The target is the Retrovirus-related Pol polyprotein from transposon 412 of Trichonephila clavipes, possibly just one domain of it.

Target sequence: MVHKVTTPSTSSLDPWSDESVRKDQLADPEIKPIIEFKESSGEKPSWQDIAPFYPTTKRYWALWDSLHLRNGVLYRKWESDGGKTFKWQLIPPKDKSFNSP

Starting minibinder: NPPNSPADKIAIAIGKRIAAILKADDPSLFKLFKILAKIHLIIALKYPDNLEFYIEMFKQIIKENPNKSPKAIKVLKKVIKKLKKKLKKLRQ

The predicted pose of the binder on its target:
């Protein structure tokens, strides 16, 4: 497939593309450790190892079984319809949520 | 350096002692074990920013010690239940 880049490489990224979202997630110090743990061993860290991290990071850790990397992007799998179906919710990076509060 | 509040540092330290006592499985420490569980619960309910972490921490402590004192494990399950109740109330 022949591709043309009509804009500079930075501005050519769709802000919602997997690559762009992953970049913003890795820039978020509350999310980054979760992605790194998932990519290294894939096993849930011990509570002792996670204890010194940000409270938000520890909240994500507590949701470990529902968190998944999909094309390098962290999502939460959550139940809908009383547990009959599942939906994927993007874990929002701070920069993606309007460039900070 | 991720910040833990002073309350969370104490609650985590209590969790470490609870885990060590359960692993040791020494019946003479059961009274101390109950006191520590009560103190942890008081702190966690008063400063509830990390309830999800503490719930999962105690679940892991139980999972790592499956053949230890049933009554000590029952104490931790009660702590988990109370933390879950508080979390549910805060999320209403």
């Amino acid at each position: 497939m022949v591709h043309k880049v009509t804009t500079p490489s930075t501005s050519s990224l769709d802000p919602w593309s997997d690559e762009s979202v992953r970049k913003d997630q890795l820039a978020d110090p509350e999310i980054k450790p979760i992605i790194e743990f998932k990519e290294s061993s894939g096993e849930k860290p011990s509570w002792q190892d996670i204890a010194p991290f940000y409270p938000t990071t520890k909240r994500y850790w507590a949701l470990w079984d529902s968190l998944h990397l999909r094309n390098g992007v962290l999502y939460r799998k959550w139940e809908s319809d009383g547990g009959k179906t599942f939906k994927w919710q993007l874990i929002p990076p701070k920069d993606k949520s309007f460039n900070s509060p | 350096n991720p910040p833990n509040s002073p309350a969370d540092k104490i609650a985590i330290a209590i969790g470490k002692r609870i885990a060590a006592i359960l692993k040791a499985d020494d019946p003479s420490l059961f009274k101390l074990f109950k006191i520590l569980a009560k103190i942890h619960l008081i702190i966690a309910l008063k400063y509830p920013d990390n309830l999800e972490f503490y719930i999962e921490m105690f679940k892991q402590i139980i999972k790592e010690n499956p053949n230890k004192s049933p009554k000590a494990i029952k104490v931790l399950k009660k702590v988990i239940k109370k933390l879950k109740k508080k979390l549910k109330k805060l999320r209403q």

Nothing here was tested at the bench: all structures and all effects on binding are a model's predictions.

## Mutant 1: F53I

What does F53I do in the binder's third helix?

Prediction: The swap is expected to hurt. Binder Phe53 packs against the target's Trp47, Ile50, Ala51, Lys58 and Trp61, whereas isoleucine reaches only Lys58 and Arg59. The binder's N-terminal contacts also rearrange, and its Ile12 leaves target Ala51. A short, branched chain probably cannot fill the ring's space. The starting sequence remains the working design.

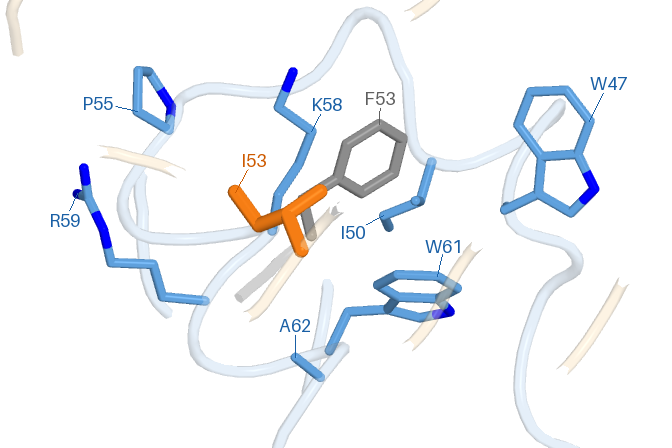
F53I near target Trp47, Lys58 and Trp61, with the old side chain gray, the new one orange and target residues blue. Here and below, any dashes link polar atoms that lie close in one sampled model; the text counts only contacts that most of the models share.

## Mutant 2: N50D and F53M

How does the binder fare with N50D in a loop and F53M in helix 3?

Prediction: Computed binding goes down sharply. Binder Asp50 forms a salt bridge with target Lys58, which asparagine only grazed. Met53 keeps most of the ring's partners but loses target Ile50. A flexible chain may replace a flat ring poorly, though the two swaps are not separated. Neither is kept.

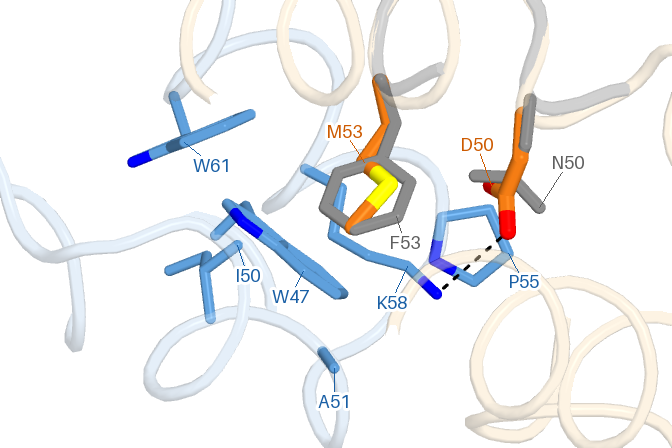
F53M and N50D with target Trp47, Ile50, Lys58 and Trp61.

## Mutant 3: E52Q and E56W

What if E52Q and E56W remove two acids from helix 3?

Prediction: This mutant scores below the working design. Binder position 52 loses its packing and salt bridge with target Arg59. Trp56 still lies against target Trp61 and Ala62 but cannot pair with Lys44, and binder Gln60 loses a backbone hydrogen bond to target Trp47. Together these polar losses may explain the drop.

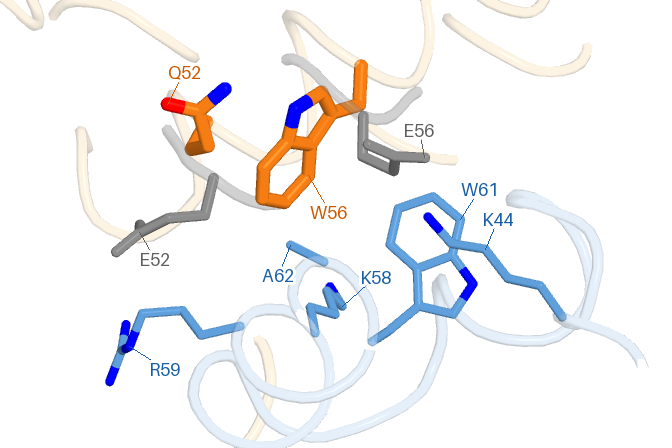
E56W and E52Q with target Lys44, Arg59, Trp61 and Ala62.

## Mutant 4: P2V

Does P2V matter in the binder's N-terminal loop?

Prediction: Computed binding is about the same. Proline rests on the target's Phe53 and Tyr54, while valine only brushes its Pro52 and Tyr54. That packing seems to contribute little. Pro2 stays.

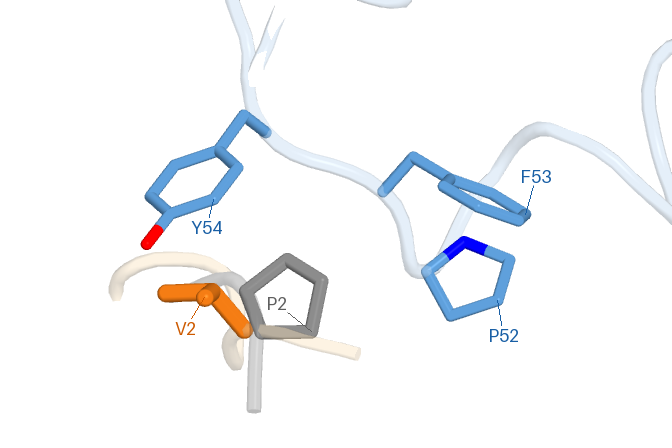
P2V beside target Pro52, Phe53 and Tyr54.

## Mutant 5: E56Q

What happens when E56Q turns a helix 3 acid into an amide?

Prediction: The mutant scores level with the working design. Binder Gln56 trades the salt bridge to target Lys44 for a hydrogen bond and still packs on Trp61 and Ala62. The bridge from binder Glu52 to target Arg59 also disappears, so neither charge pair looks essential here. Glu56 is retained.

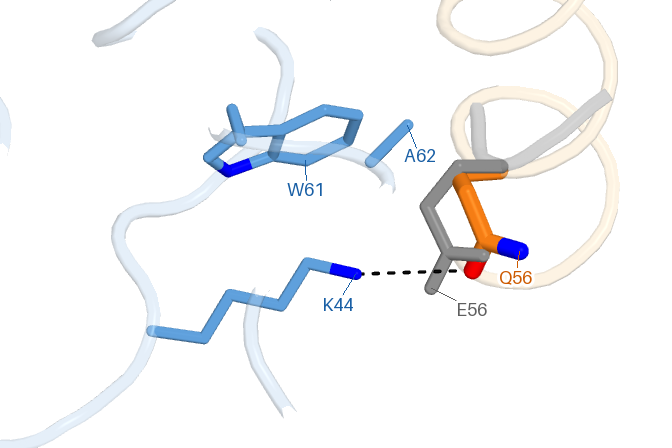
E56Q with target Lys44, Trp61 and Ala62.

## Mutant 6: K16I and Q60E

What comes of pairing K16I in helix 1 with Q60E in helix 3?

Prediction: The predicted affinity is higher. Binder Ile16 packs on target Trp47 as lysine did, but offers a wholly nonpolar surface. Glu60 keeps glutamine's hydrogen bond to the Trp47 backbone and its packing on target Trp47 and Trp61, and adds a salt bridge to Lys44. Either swap could be responsible, and both enter the working design.

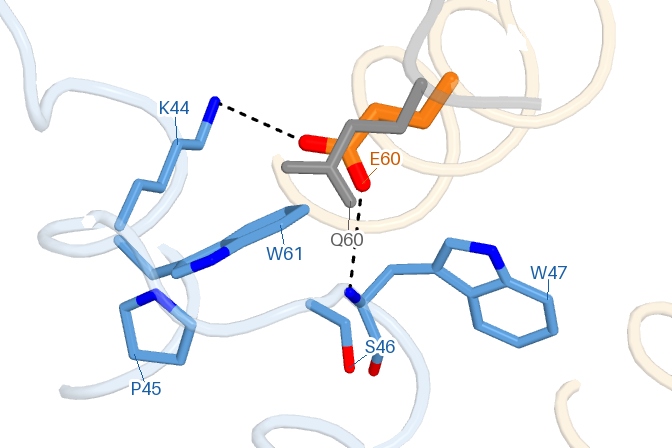
Q60E with target Lys44, Trp47 and Trp61.

## Mutant 7: P3L and F53L

How do two leucines fare, P3L in the N-terminal loop and F53L in helix 3?

Prediction: The pair is expected to hurt badly. Binder Pro3 had rested on target Tyr54, and Phe53 had sat among Trp47, Trp61 and their neighbours. The mutant cannot be placed reliably on the target, so its new contacts are unknown. Both swaps are dropped.

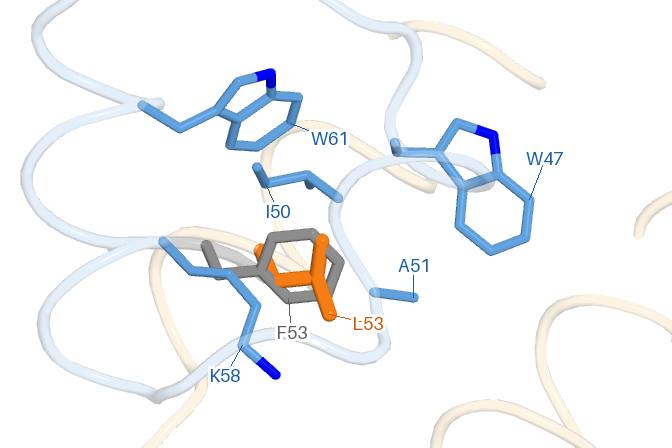
F53L with target Trp47, Ile50, Ala51, Lys58 and Trp61.

## Mutant 8: G15K

What is the effect of G15K in helix 1?

Prediction: Computed binding falls steeply, and the model finds no convincing arrangement of the complex. Binder Gly15 only skims target Trp47. A long, charged side chain may crowd that approach or disturb the binder's own fold. Glycine stays.

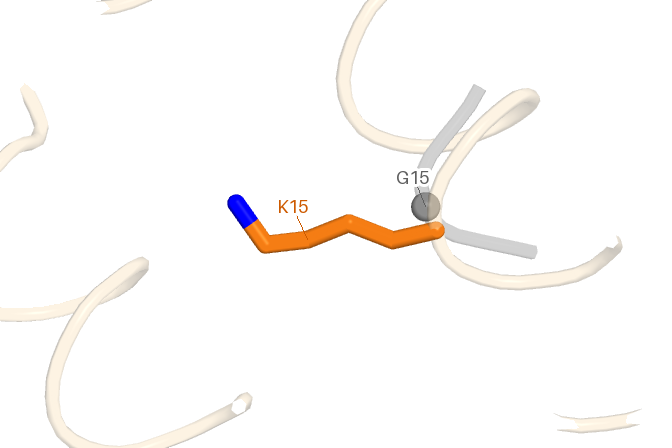
G15K, with no target residue near enough to draw.

## Mutant 9: P2M and E52R

What follows from P2M near the N-terminus and the charge reversal E52R in helix 3?

Prediction: The predicted affinity is lower. Binder position 2 just grazes target Tyr54 with either side chain. Arg52 gives up the salt bridge to target Arg59, packs on Leu63 instead and lies near the positive Arg76. Repulsion is a plausible cause, although E52R is not tried alone. Neither swap is kept.

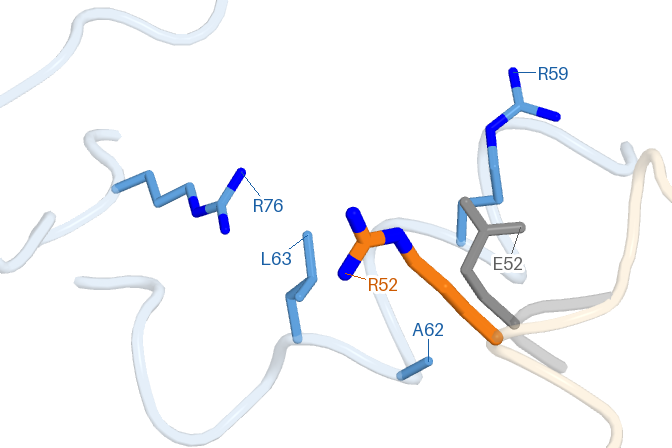
E52R with target Arg59, Leu63 and Arg76.

## Mutant 10: E52D

Does shortening a helix 3 acid with E52D make a difference?

Prediction: Computed binding goes up. Like glutamate, binder Asp52 packs on target Arg59 and forms a salt bridge with it, so the contacts do not explain the gain. Perhaps the shorter chain loses less freedom on pairing. E52D joins the working design.

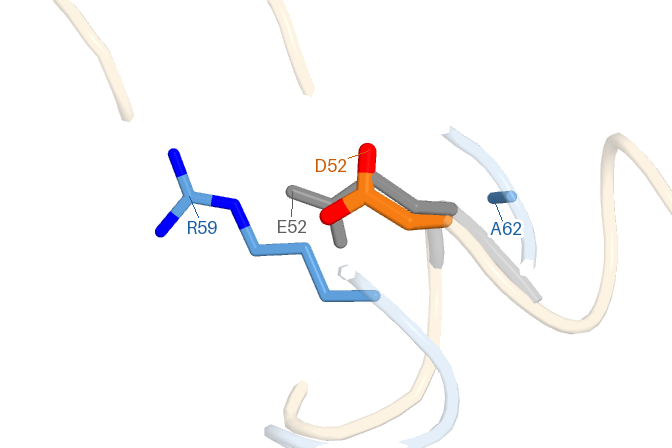
E52D beside target Arg59 and Ala62.

## Mutant 11: F53D

What about an aspartate one position further along, F53D?

Prediction: This mutant scores far below the working design and has no dependable binding geometry. Binder Phe53 occupies a largely nonpolar site that includes target Trp47, Ile50 and Trp61. A small acid would probably leave it underfilled and be costly to strip of water, even with Lys58 nearby. Phe53 stays.

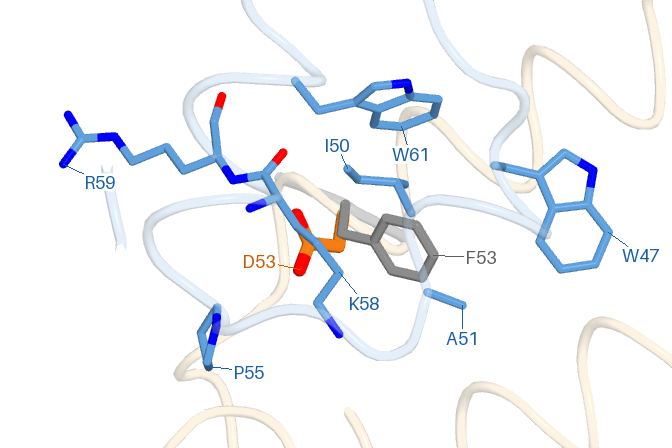
F53D laid onto the earlier design's pose, with target Trp47, Ile50, Lys58 and Trp61.

## Mutant 12: K9Q and P66K

How does the binder respond to K9Q in helix 1 with P66K in a loop?

Prediction: These swaps are expected to hurt. Neither position touches the target consistently, before or after, so the interface offers no explanation. The working design is unchanged.

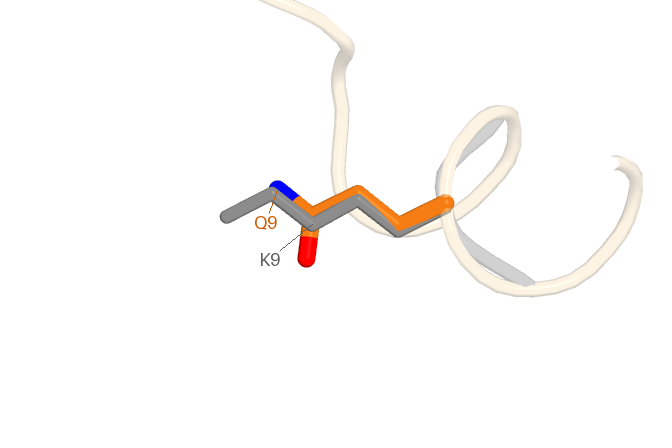
K9Q, with no target residue close enough to show.

## Mutant 13: P66K

What does P66K do by itself?

Prediction: Computed binding holds steady. Binder position 66 makes no lasting target contact as proline or lysine. This suggests that the previous drop comes from K9Q or from the combination, perhaps through the binder's structure or overall charge. Pro66 is retained.

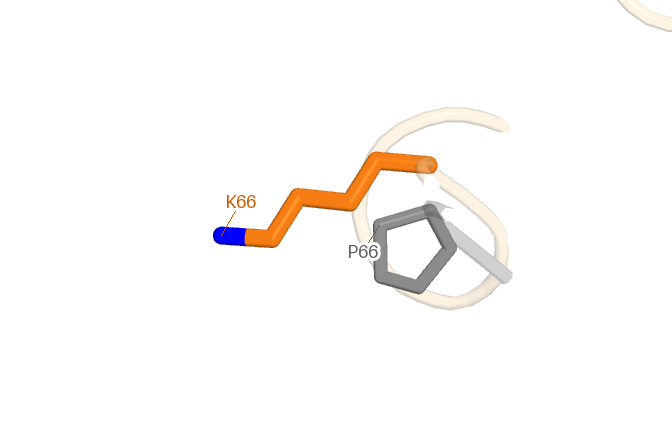
P66K, with no target residue within drawing range.

## Mutant 14: N1D

Does N1D at the binder's very tip change anything?

Prediction: The predicted affinity is essentially unchanged. Asparagine brushes target Tyr54, and Asp1 hydrogen-bonds to it through the binder's backbone. A bond at a chain end, which is probably mobile, may be worth little. The swap is not adopted.

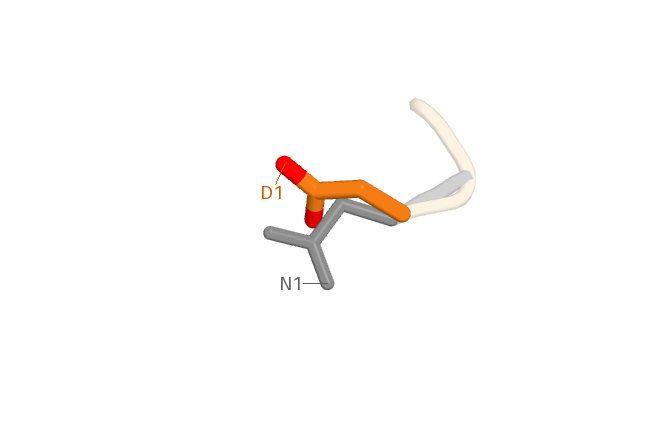
N1D, with no target residue near enough to appear.

## Mutant 15: P3S and V75I

What results from P3S in the N-terminal loop with V75I in helix 4?

Prediction: Computed binding goes down. Binder Pro3 packs on the target's Pro52, Phe53 and Tyr54, while serine makes only glancing contact with Pro52 and Tyr54. A small polar group may suit this ring-rich patch poorly. Binder position 75 has no steady target contact either way, but an indirect effect remains possible. Both swaps are discarded.

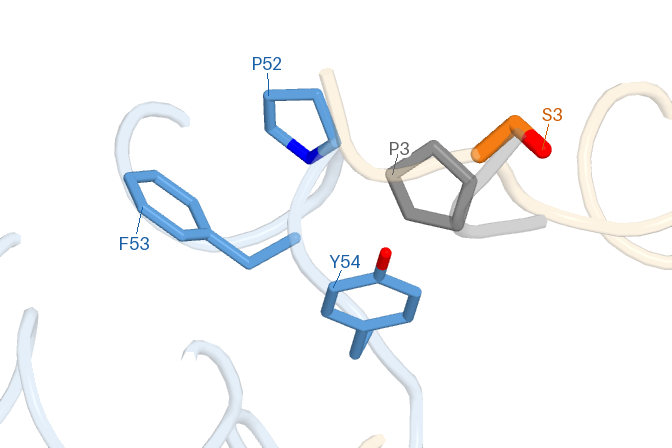
P3S beside target Pro52, Phe53 and Tyr54.

## Mutant 16: D49Y and E56D

How do D49Y in a loop and E56D in helix 3 work together?

Prediction: The predicted affinity is much lower. Binder Asp49 packs on target Pro55, which tyrosine hardly reaches. Asp56 keeps the salt bridge to target Lys44 and the packing on Trp61 and Ala62. These modest changes do not account for so large a loss, and neither swap can be singled out. Neither goes forward.

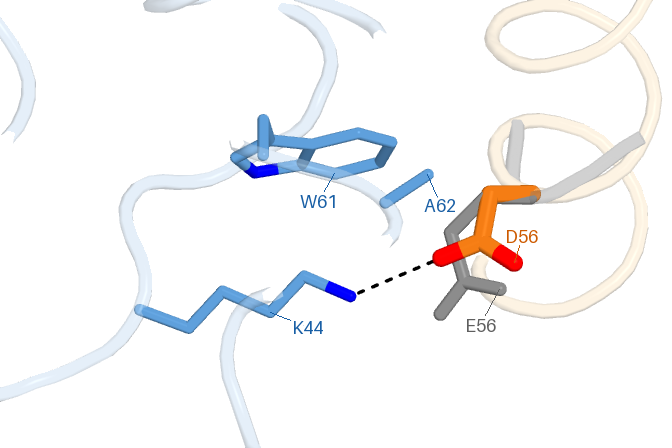
E56D with target Lys44, Trp61 and Ala62.

## Mutant 17: F53L

What does F53L do alone in helix 3?

Prediction: It scores far below the working design, with no trustworthy placement on the target. This swap could therefore be enough to explain mutant 7. Leucine is hydrophobic, so the site between target Trp47 and Trp61 seems to need the size and flat shape of binder Phe53 as well. Phenylalanine stays.

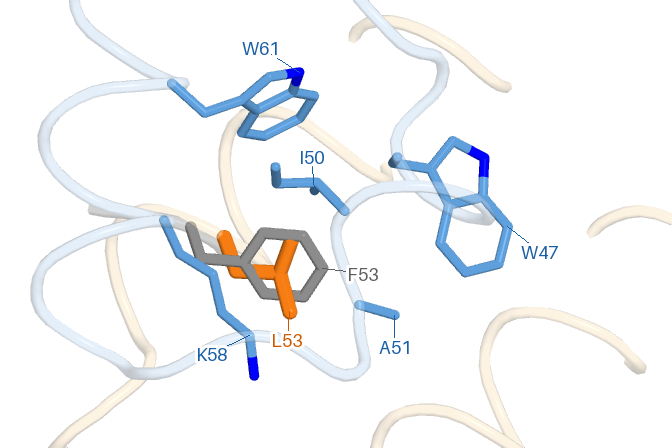
F53L among target Trp47, Ile50, Ala51, Lys58 and Trp61.

## Mutant 18: P3A and D49M

What happens with two loop swaps, P3A and D49M?

Prediction: Computed binding barely moves. Binder Ala3 loses target Pro52 but still packs on the target's Phe53 and Tyr54, and Met49 only skims Pro55, where aspartate packed. Unless the effects cancel, neither proline at 3 nor an acid at 49 is essential. The working design stands.

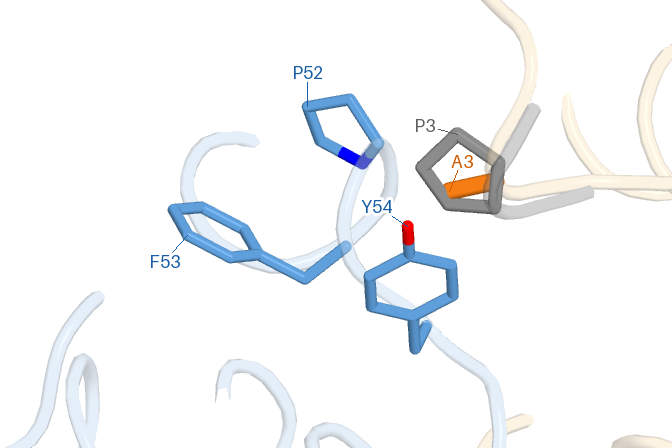
P3A beside target Pro52, Phe53 and Tyr54.

## Mutant 19: A19F and I61W

What do two aromatic swaps bring, A19F in helix 1 and I61W in helix 3?

Prediction: The mutant scores about even with the working design. Binder Phe19 packs on target Trp47, as alanine did, while the binder's new Trp61 loses the contact that isoleucine made there. A gain may offset a loss, or both may be neutral. Neither swap is kept.

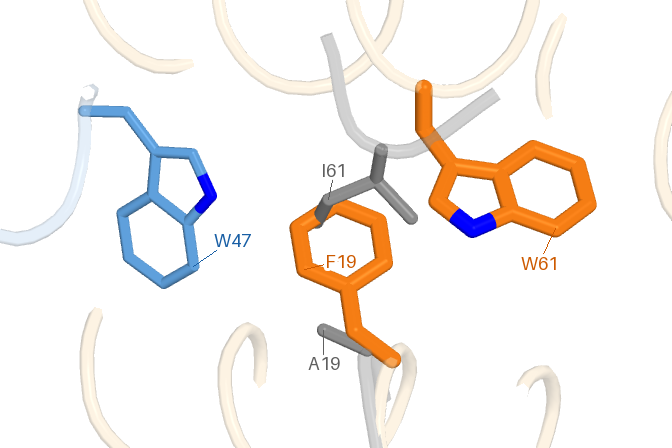
A19F and I61W with target Trp47.

## What this target wants

The best design carries K16I, E52D and Q60E, and its predicted affinity is much higher than that of the start, with a confidently modelled interface.

Final minibinder: NPPNSPADKIAIAIGIRIAAILKADDPSLFKLFKILAKIHLIIALKYPDNLDFYIEMFKEIIKENPNKSPKAIKVLKKVIKKLKKKLKKLRQ

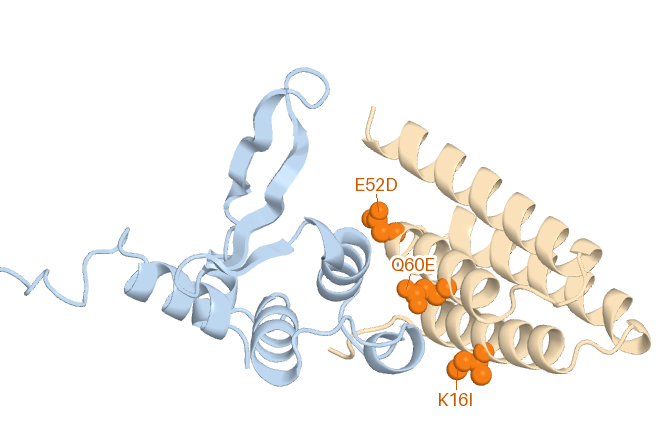
The whole final complex, with the target pale blue, the binder pale orange and side chains that differ from the start as orange spheres.

Above all, the predictions favor phenylalanine at binder position 53, set against target Trp47, Ile50, Ala51, Lys58 and Trp61. Every mutant that replaces it scores lower. They also favor a nonpolar surround for target Trp47, supplied by binder Ile16, Ala19, Met57 and Ile61, with glycine rather than lysine at 15.

Around this core, the predictions favor acids facing the target's positive residues: binder Asp52 at Arg59, and Glu56 and Glu60 at Lys44. Glutamine also serves at 56, and the benefit of Glu60 is seen only together with Ile16. At the edge, binder Asn4 hydrogen-bonds to target Ala51 and Lys58, and proline or alanine at 3 covers the target's Phe53 and Tyr54. Binder positions 1, 2 and 66 tolerate the single swaps tried.

Avoid an aliphatic or acidic residue at binder position 53, lysine at 15 and, on the evidence of a paired swap, a positive charge at 52. An added salt bridge or a larger ring does not by itself ensure higher predicted affinity.